User: The target is a bacterial DUF6194 family protein, possibly a single domain of it: KASHLDRAGMFRLNVGTTGPLFTERFGPPPARPRKGGVVDGPWDFTAPDILTPHPVYGWMNWVAVLNPSASTLAAMDDLIEAAFGKAKTAFEKKTS

The starting nanobody, numbered sequentially along its chain, is: QVQLQESGGGLVQAGGSLRLSCAASGTNIRFYAMGWYRQAPGKQREWVAGILIPGATKYADFVKGRFTISRDNAKNTVFLQMNSLKPEDTAVYYCNRGWSPDSEGSGPWGKGTQVTVSS

Co-folded model of the target and the binder:
């Protein structure tokens, strides 16, 4: 894991999150971009270790981070936990 | 656990200025949009200003031009510079995580800081 990161260089981690959690971080989701483009906003999608809306799918409450540090990953736990919590709740409703 | 401590309020004459501070602990504000809110007696808490992670700012229509929100991520602190204060600005001011003008902030609320503007 660590040795893979040292060799591979750059990764983008993408998380589909809820409207409220997205808005808490970035304000309302940006408009859908034109084909081949990225969402409009004040974000630098090339900066490593900076959490942003997803460059293509930010309009659907997706967030992304390029080559996240351990501290940035820890700060994303609520985003990830909420996404998994929603999936778990939907699964339990179907199986109960 | 997230704690937010507001300070810098006080009594000021109309036309005066105050600078509010919000010290955060238990959270790293560099990962969140941050906002200022206010609540006057008998009214609902309302959004005043917000600052995005990259530093872009937005203001409620009633305060645009008079107030400036800023942040110092190294000090984990958010500020509100309030100029040209009016009696209508009298309220308890709170900071919180979040950007939404349509909803309350997402974290626990502090005690706030009282701003009183005399005519």
């Amino acid at each position: 894991k660590a040795s893979h990161l040292d060799r591979a260089g750059m990764f983008r981690l993408n998380v589909g999150t809820t409207g409220p959690l997205f808005t808490e971080r970035f304000g309302p989701p940006p408009a859908r971009p034109r084909k081949g483009g990225v969402v409009d906003g004040p974000w630098d999608f090339t900066a490593p270790d900076i959490l942003t809306p997803h460059p293509v799918y930010g309009w659907m409450n997706w967030v992304a981070v390029l080559n996240p540090s351990a501290s940035t990953l820890a700060a994303m736990d609520d985003l990830i936990e909420a996404a998994f919590g929603k999936a778990k709740t939907a699964f339990e409703k179907k199986t109960s | 656990q997230v704690q937010l401590q507001e300070s810098g309020g006080g009594l000021v004459q109309a036309g005066g200025s105050l600078r509010l501070s919000c010290a955060a602990s238990g959270t790293n504000i560099r990962f969140y949009a941050m906002g200022w809110y206010r609540q006057a007696p008998g009214k609902q808490r309302e959004w005043v200003a917000g600052i995005l992670i990259p530093g872009a700012t937005k203001y409620a229509d009633f305060v645009k031009g008079r107030f400036t929100i800023s942040r110092d991520n190294a000090k984990n602190t958010v500020f509100l510079q309030m100029n040209s204060l009016k009696p209508e600005d009298t309220a308890v001011y709170y900071c919180n995580r979040g950007w939404s003008p349509d909803s309350e902030g997402s974290g626990p609320w502090g005690k706030g800081t009282q701003v009183t503007v005399s005519s």

Reply: Every structure and effect described here comes from computational prediction, with nothing measured.

User: The first step is W99F, in the binder's CDR3. What happens?

Reply: It ranks far higher and becomes the best design so far. Like tryptophan, Phe99 lies against the target's Gly27 and Pro28, and the smaller ring may fit this loop more neatly. Elsewhere, the binder's Leu52 gains contact with the target's Trp43, while binder Ser106 loses its contact and hydrogen bond with target Glu24.

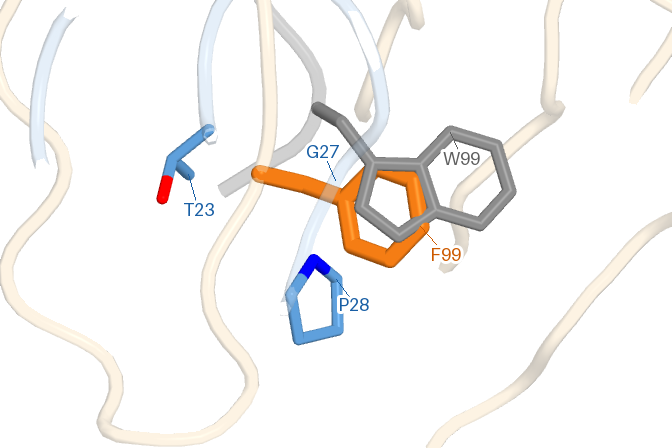
W99F near the target's Thr23, Gly27 and Pro28, with the old side chain gray, the new one orange and target residues blue. Dashes in these pictures mark polar contacts in a single prediction; the text counts only contacts that most of the models share.

User: With Phe99 in place, what about L52T in CDR2?

Reply: The predicted effect is strongly negative, so Leu52 stays. Leucine touches the target's Pro42 and Trp43, whereas the threonine variant has no reliable predicted placement. Threonine is shorter and more polar, but the contacts don't establish why that matters in this design.

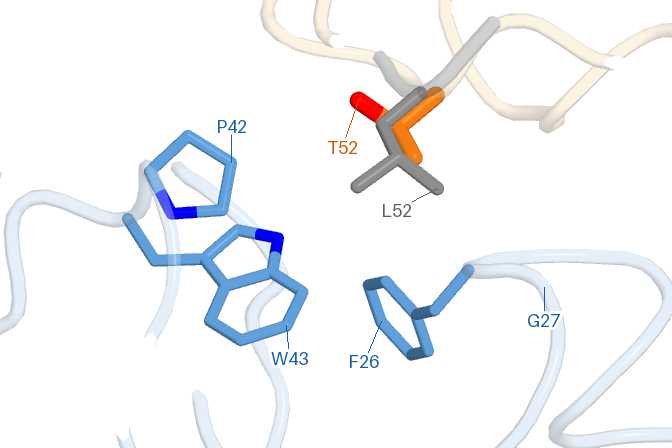
L52T beside the target's Phe26, Gly27, Pro42 and Trp43.

User: How does P54V, also in CDR2, compare?

Reply: It ranks lower and is dropped. The binder's Pro54 rests against both Pro42 and Trp43 of the target, while valine keeps only Pro42. Proline rings often stack well with aromatic side chains, which may be what valine misses.

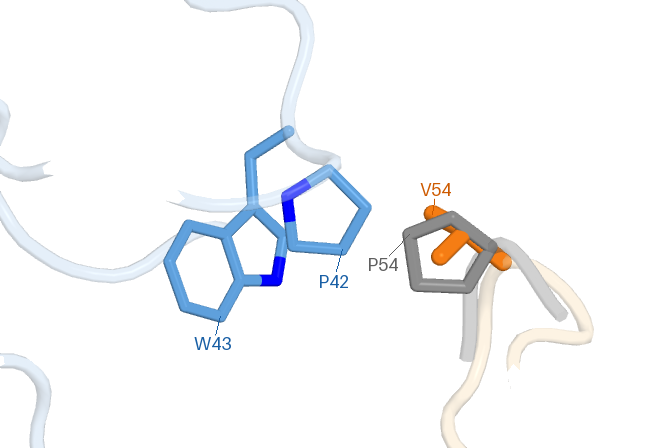
P54V with the target's Pro42 and Trp43.

User: And P54Y at the same position?

Reply: The calculation strongly disfavors it, and Pro54 remains. The variant cannot be positioned with confidence on the target. Tyrosine is much larger and frees the backbone that proline restrains, and either change could upset the fit against the target's Pro42 and Trp43.

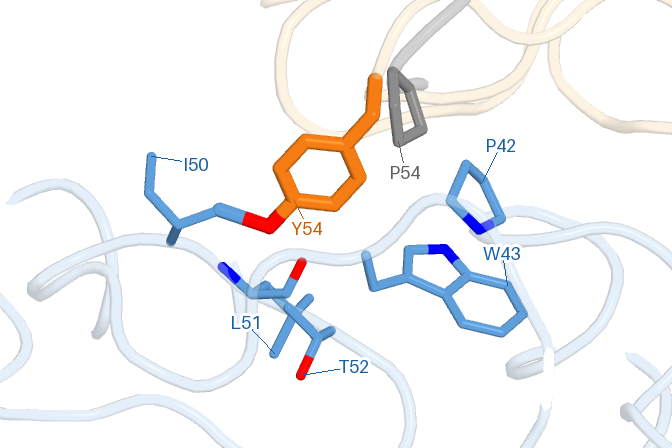
P54Y near the target's Pro42, Trp43, Ile50, Leu51 and Thr52.

User: What does Y32I/R97H do across CDR1 and CDR3?

Reply: The pair underperforms badly in silico, and neither edit is kept. The binder's Tyr32 lies along Glu24 and Arg25 on a target helix, and its Arg97 forms a salt bridge with that glutamate. Isoleucine lacks the ring, and histidine is shorter and mostly uncharged. No dependable complex emerges, and this step cannot separate the two effects.

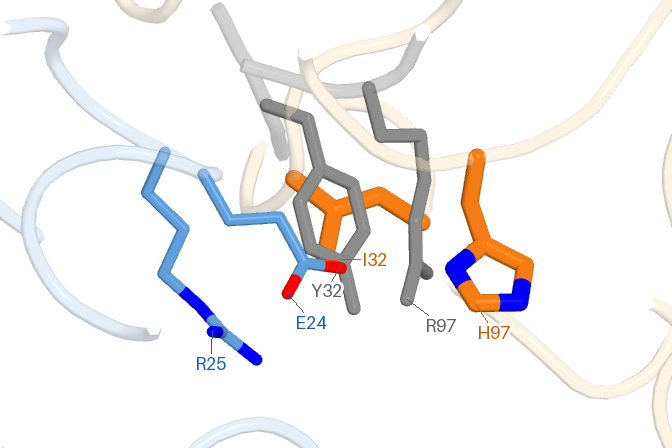
Y32I/R97H opposite the target's Glu24 and Arg25.

User: Next is F31W in CDR1.

Reply: This is predicted to be beneficial, and Trp31 joins Phe99 in the best design so far. Just before the edit, the binder's Phe31 touches the target's Ala75, while tryptophan covers both Thr72 and Ala75. The wider ring probably buries more of that helical surface. The gain comes even though binder Leu52 loses contact with target Trp43.

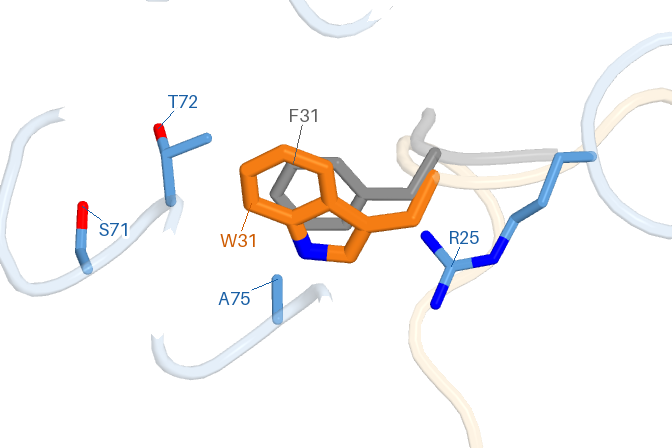
F31W near the target's Arg25, Ser71, Thr72 and Ala75.

User: What if that residue becomes histidine, W31H?

Reply: The predicted effect is negative, so Trp31 stays. Histidine only grazes the target's Arg25 and Ala75, in place of tryptophan's fuller contact with Thr72 and Ala75. A small, polar ring seems less suited to covering this patch.

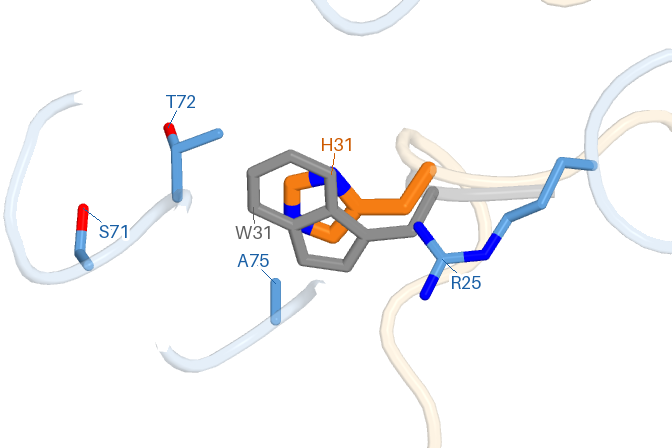
W31H with the target's Arg25, Ser71, Thr72 and Ala75.

User: Back in CDR2, how does L52W fare?

Reply: It ranks far lower and is set aside. The binder's Leu52 now touches just Pro42 on the target, and with tryptophan the prediction finds no convincing arrangement. The double ring may need more room than this spot offers.

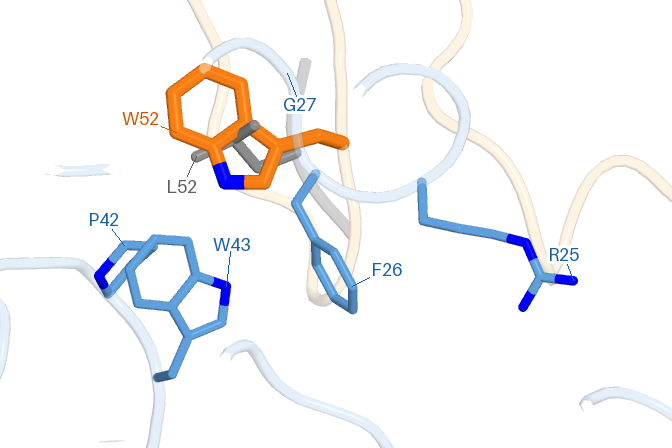
L52W among the target's Arg25, Phe26, Gly27, Pro42 and Trp43.

User: And L52F?

Reply: It is predicted to be strongly deleterious, leaving Leu52 in place. Phenylalanine meets the target's Phe26 and Gly27 instead of Pro42. The binder's Ile53 gains a backbone hydrogen bond to target Trp43, but its Pro54 loses both Pro42 and Trp43. The ring appears to shift CDR2, giving up contacts that the new ones don't make up for.

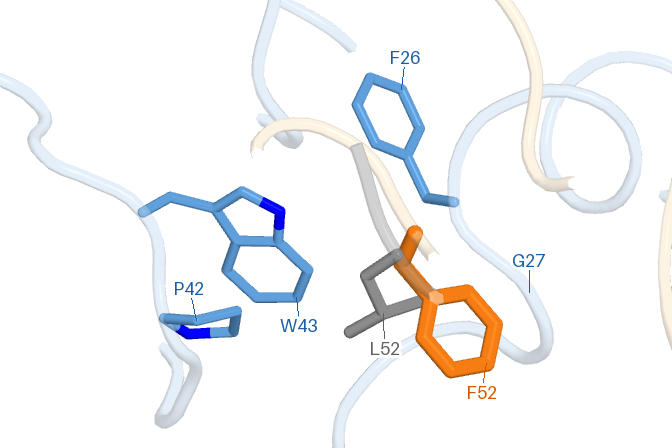
L52F beside the target's Phe26, Gly27, Pro42 and Trp43.

User: What is the effect of Y32V in CDR1?

Reply: The calculation disfavors it heavily, and Tyr32 is retained. How the variant would sit on the target is uncertain. Short, branched valine probably cannot replace the broad face that tyrosine lays against the target's Glu24 and Arg25.

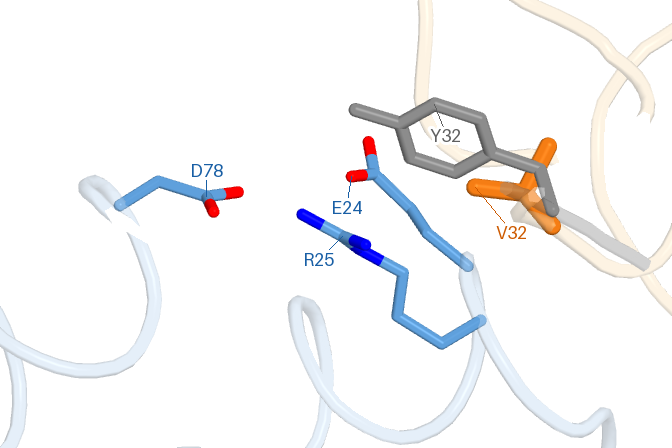
Y32V laid onto the earlier design's pose, near the target's Glu24, Arg25 and Asp78.

User: How about P54S?

Reply: It underperforms by a wide margin in silico and is discarded. Like valine, serine keeps the target's Pro42 but loses Trp43. The binder's Leu52 and Ile53 pick up contacts with target Phe26 and Arg25 respectively, suggesting that the loop settles differently. All three replacements point to a need for proline's compact shape or its rigidity.

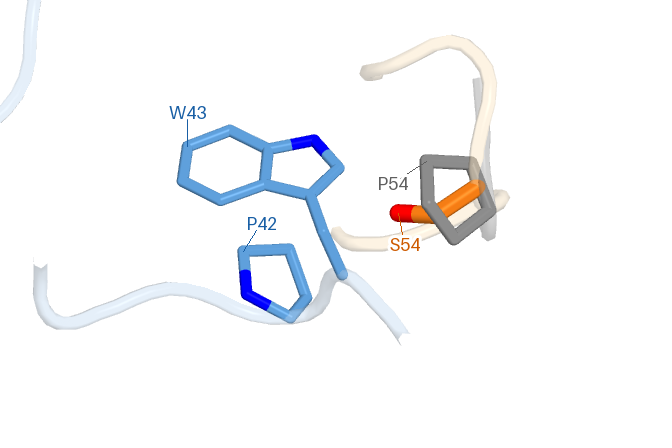
P54S with the target's Pro42 and Trp43.

User: The next step changes two CDR1 neighbors, Y32I/A33V.

Reply: Together they rank far lower, so both are dropped, and the complex is too uncertain to interpret. Beforehand, binder Tyr32 contacts the target's Glu24 and Arg25, while binder Ala33 makes backbone-to-backbone hydrogen bonds with those residues and touches Phe26. Valine might crowd that close approach, but its effect cannot be separated from the loss of tyrosine.

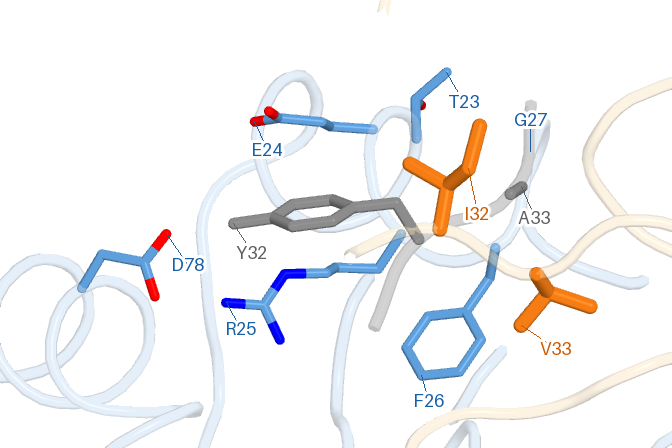
Y32I/A33V along the target's Thr23 to Gly27, with Asp78 also drawn.

User: What does P101F do in CDR3?

Reply: Its predicted effect is large and negative, and the binder keeps Pro101. That proline sits against the target's Pro28, while the phenylalanine variant has no trustworthy placement. Extra bulk or a less restrained CDR3 could be responsible.

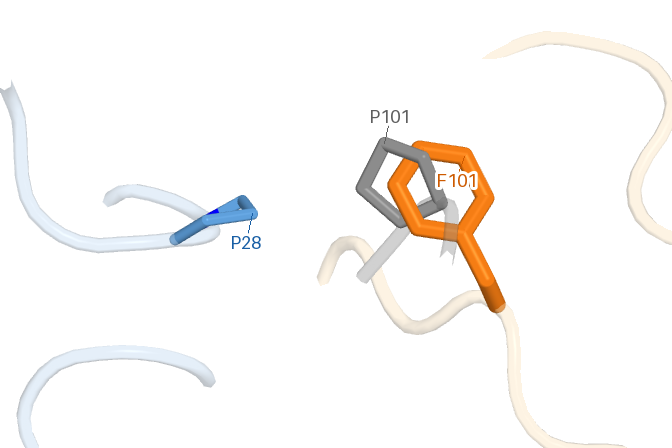
P101F next to the target's Pro28.

User: What about Y32I on its own?

Reply: It is strongly disfavored by the calculation and is not carried forward. Tyrosine's contacts with the target's Glu24 and Arg25 give way to an unresolved complex, so a hydrophobic side chain alone seems insufficient. This edit could account for both earlier paired results, which therefore say little about R97H or A33V.

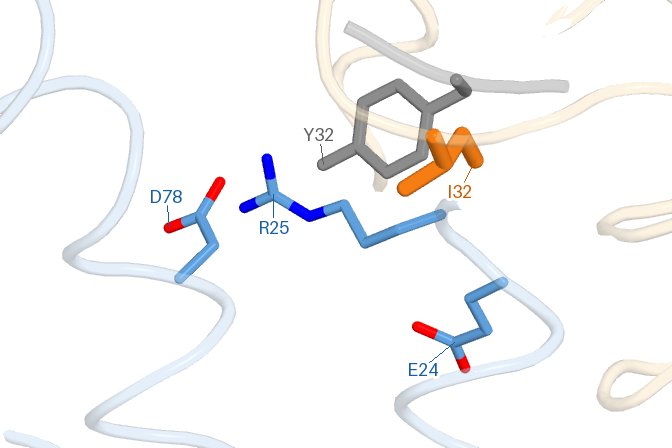
Y32I near the target's Glu24, Arg25 and Asp78.

User: Now G98N, in CDR3.

Reply: It ranks much lower, so Gly98 stays. The binder's glycine only brushes the target's Thr23 and Glu24, yet with asparagine no clear docking is predicted. There may be little room for a side chain, or the loop may need backbone angles that glycine adopts most easily.

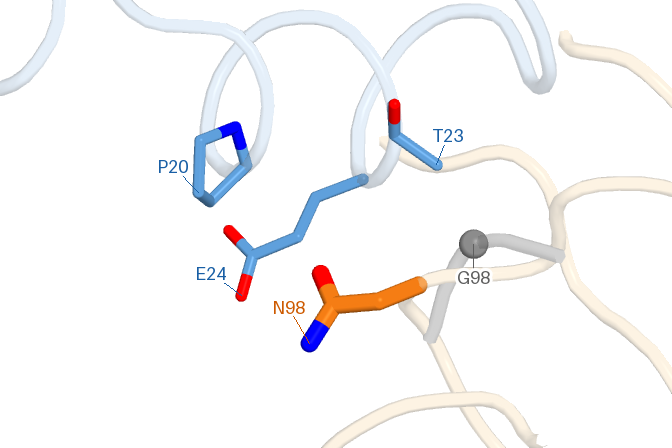
G98N laid onto the earlier design's pose, near the target's Pro20, Thr23 and Glu24.

User: What happens with R30K/L52T, in CDR1 and CDR2?

Reply: The pair outperforms the best design so far in silico, and both edits are kept alongside Trp31 and Phe99. At binder position 30, neither arginine nor lysine has a consistent target contact. Thr52 touches the target's Pro42, just as leucine does, so the contacts don't explain the gain.

L52T alone ranks far lower in the earlier design carrying Arg30 and Phe31. Its effect thus appears to depend on the surrounding sequence, and neither edit in this pair can take the credit separately.

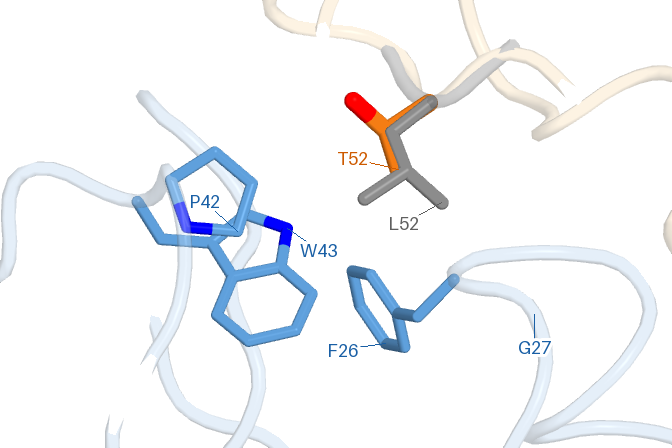
The L52T edit beside the target's Phe26, Gly27, Pro42 and Trp43.

User: From that design, how does G98D do?

Reply: It is predicted to be highly deleterious, and Gly98 is retained. The binder's glycine now forms a backbone-to-backbone hydrogen bond with the target's Glu24, whereas the aspartate variant cannot be placed reliably. Charge repulsion from Glu24 may contribute, but neutral asparagine also ranks far lower, so space or backbone shape is the likelier shared cause.

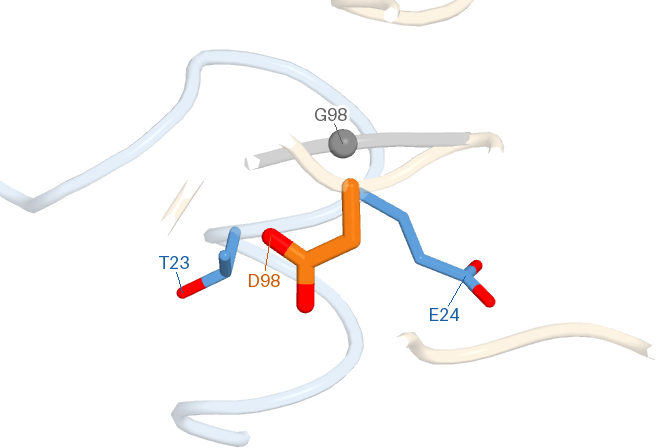
G98D laid onto the earlier design's pose, near the target's Thr23 and Glu24.

User: And Y32D/R97N?

Reply: This pair ranks far lower, and neither edit is adopted. It removes the binder's aromatic contact with the target's Glu24 and Arg25, along with the positive charge behind the salt bridge to Glu24. It also puts an acidic residue near that glutamate. The prediction settles on no credible complex, and each edit's share is unknown.

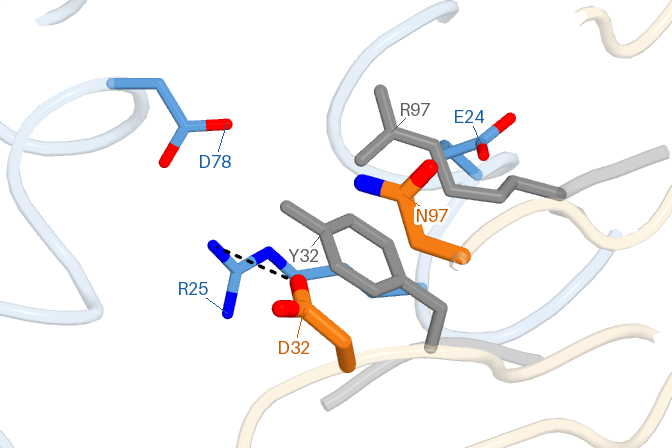
Y32D/R97N opposite the target's Glu24, Arg25 and Asp78.

User: Which design is best overall?

Reply: The one carrying R30K/F31W/L52T/W99F. It ranks far higher than the start, with moderate confidence in its predicted interface, though whether it really binds is unknown.

Its sequence is: QVQLQESGGGLVQAGGSLRLSCAASGTNIKWYAMGWYRQAPGKQREWVAGITIPGATKYADFVKGRFTISRDNAKNTVFLQMNSLKPEDTAVYYCNRGFSPDSEGSGPWGKGTQVTVSS

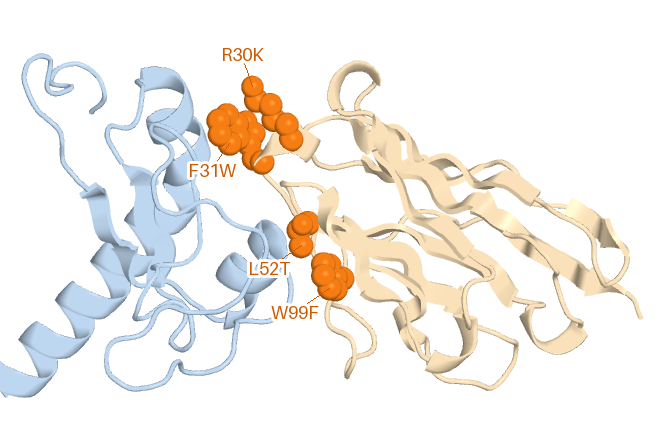
The whole final complex, with the target pale blue, the binder pale orange and side chains that differ from the start as orange spheres.

User: What does this target want from a binder?

Reply: The predictions favor a close fit along the target's Glu24 to Pro28. Binder Ala33 hydrogen-bonds through its backbone to Glu24 and Arg25, Gly98 does so to Glu24, and Trp31 adds a backbone hydrogen bond to Arg25. Tyr32 supplies an aromatic face that neither valine nor isoleucine replaces. Arg97 offers a positive charge to Glu24, although neither it nor Ala33 is tested alone.

Around that center, the preferred ring size depends on the site. Tryptophan at binder position 31 is favored over the target's Thr72 and Ala75, while the smaller phenylalanine at 99 is favored against Gly27 and Pro28, with Pro101 also meeting Pro28. The target's Pro42 is met by compact binder residues, Thr52, Pro54 and Ala56, with Pro54 reaching Trp43 too. Thr52 is supported only in the company of Lys30 and Trp31.

The calculation argues against aromatic bulk at binder positions 52, 54 and 101, histidine at 31, and asparagine or aspartate at 98. It favors keeping Tyr32, Gly98 and both contacting prolines.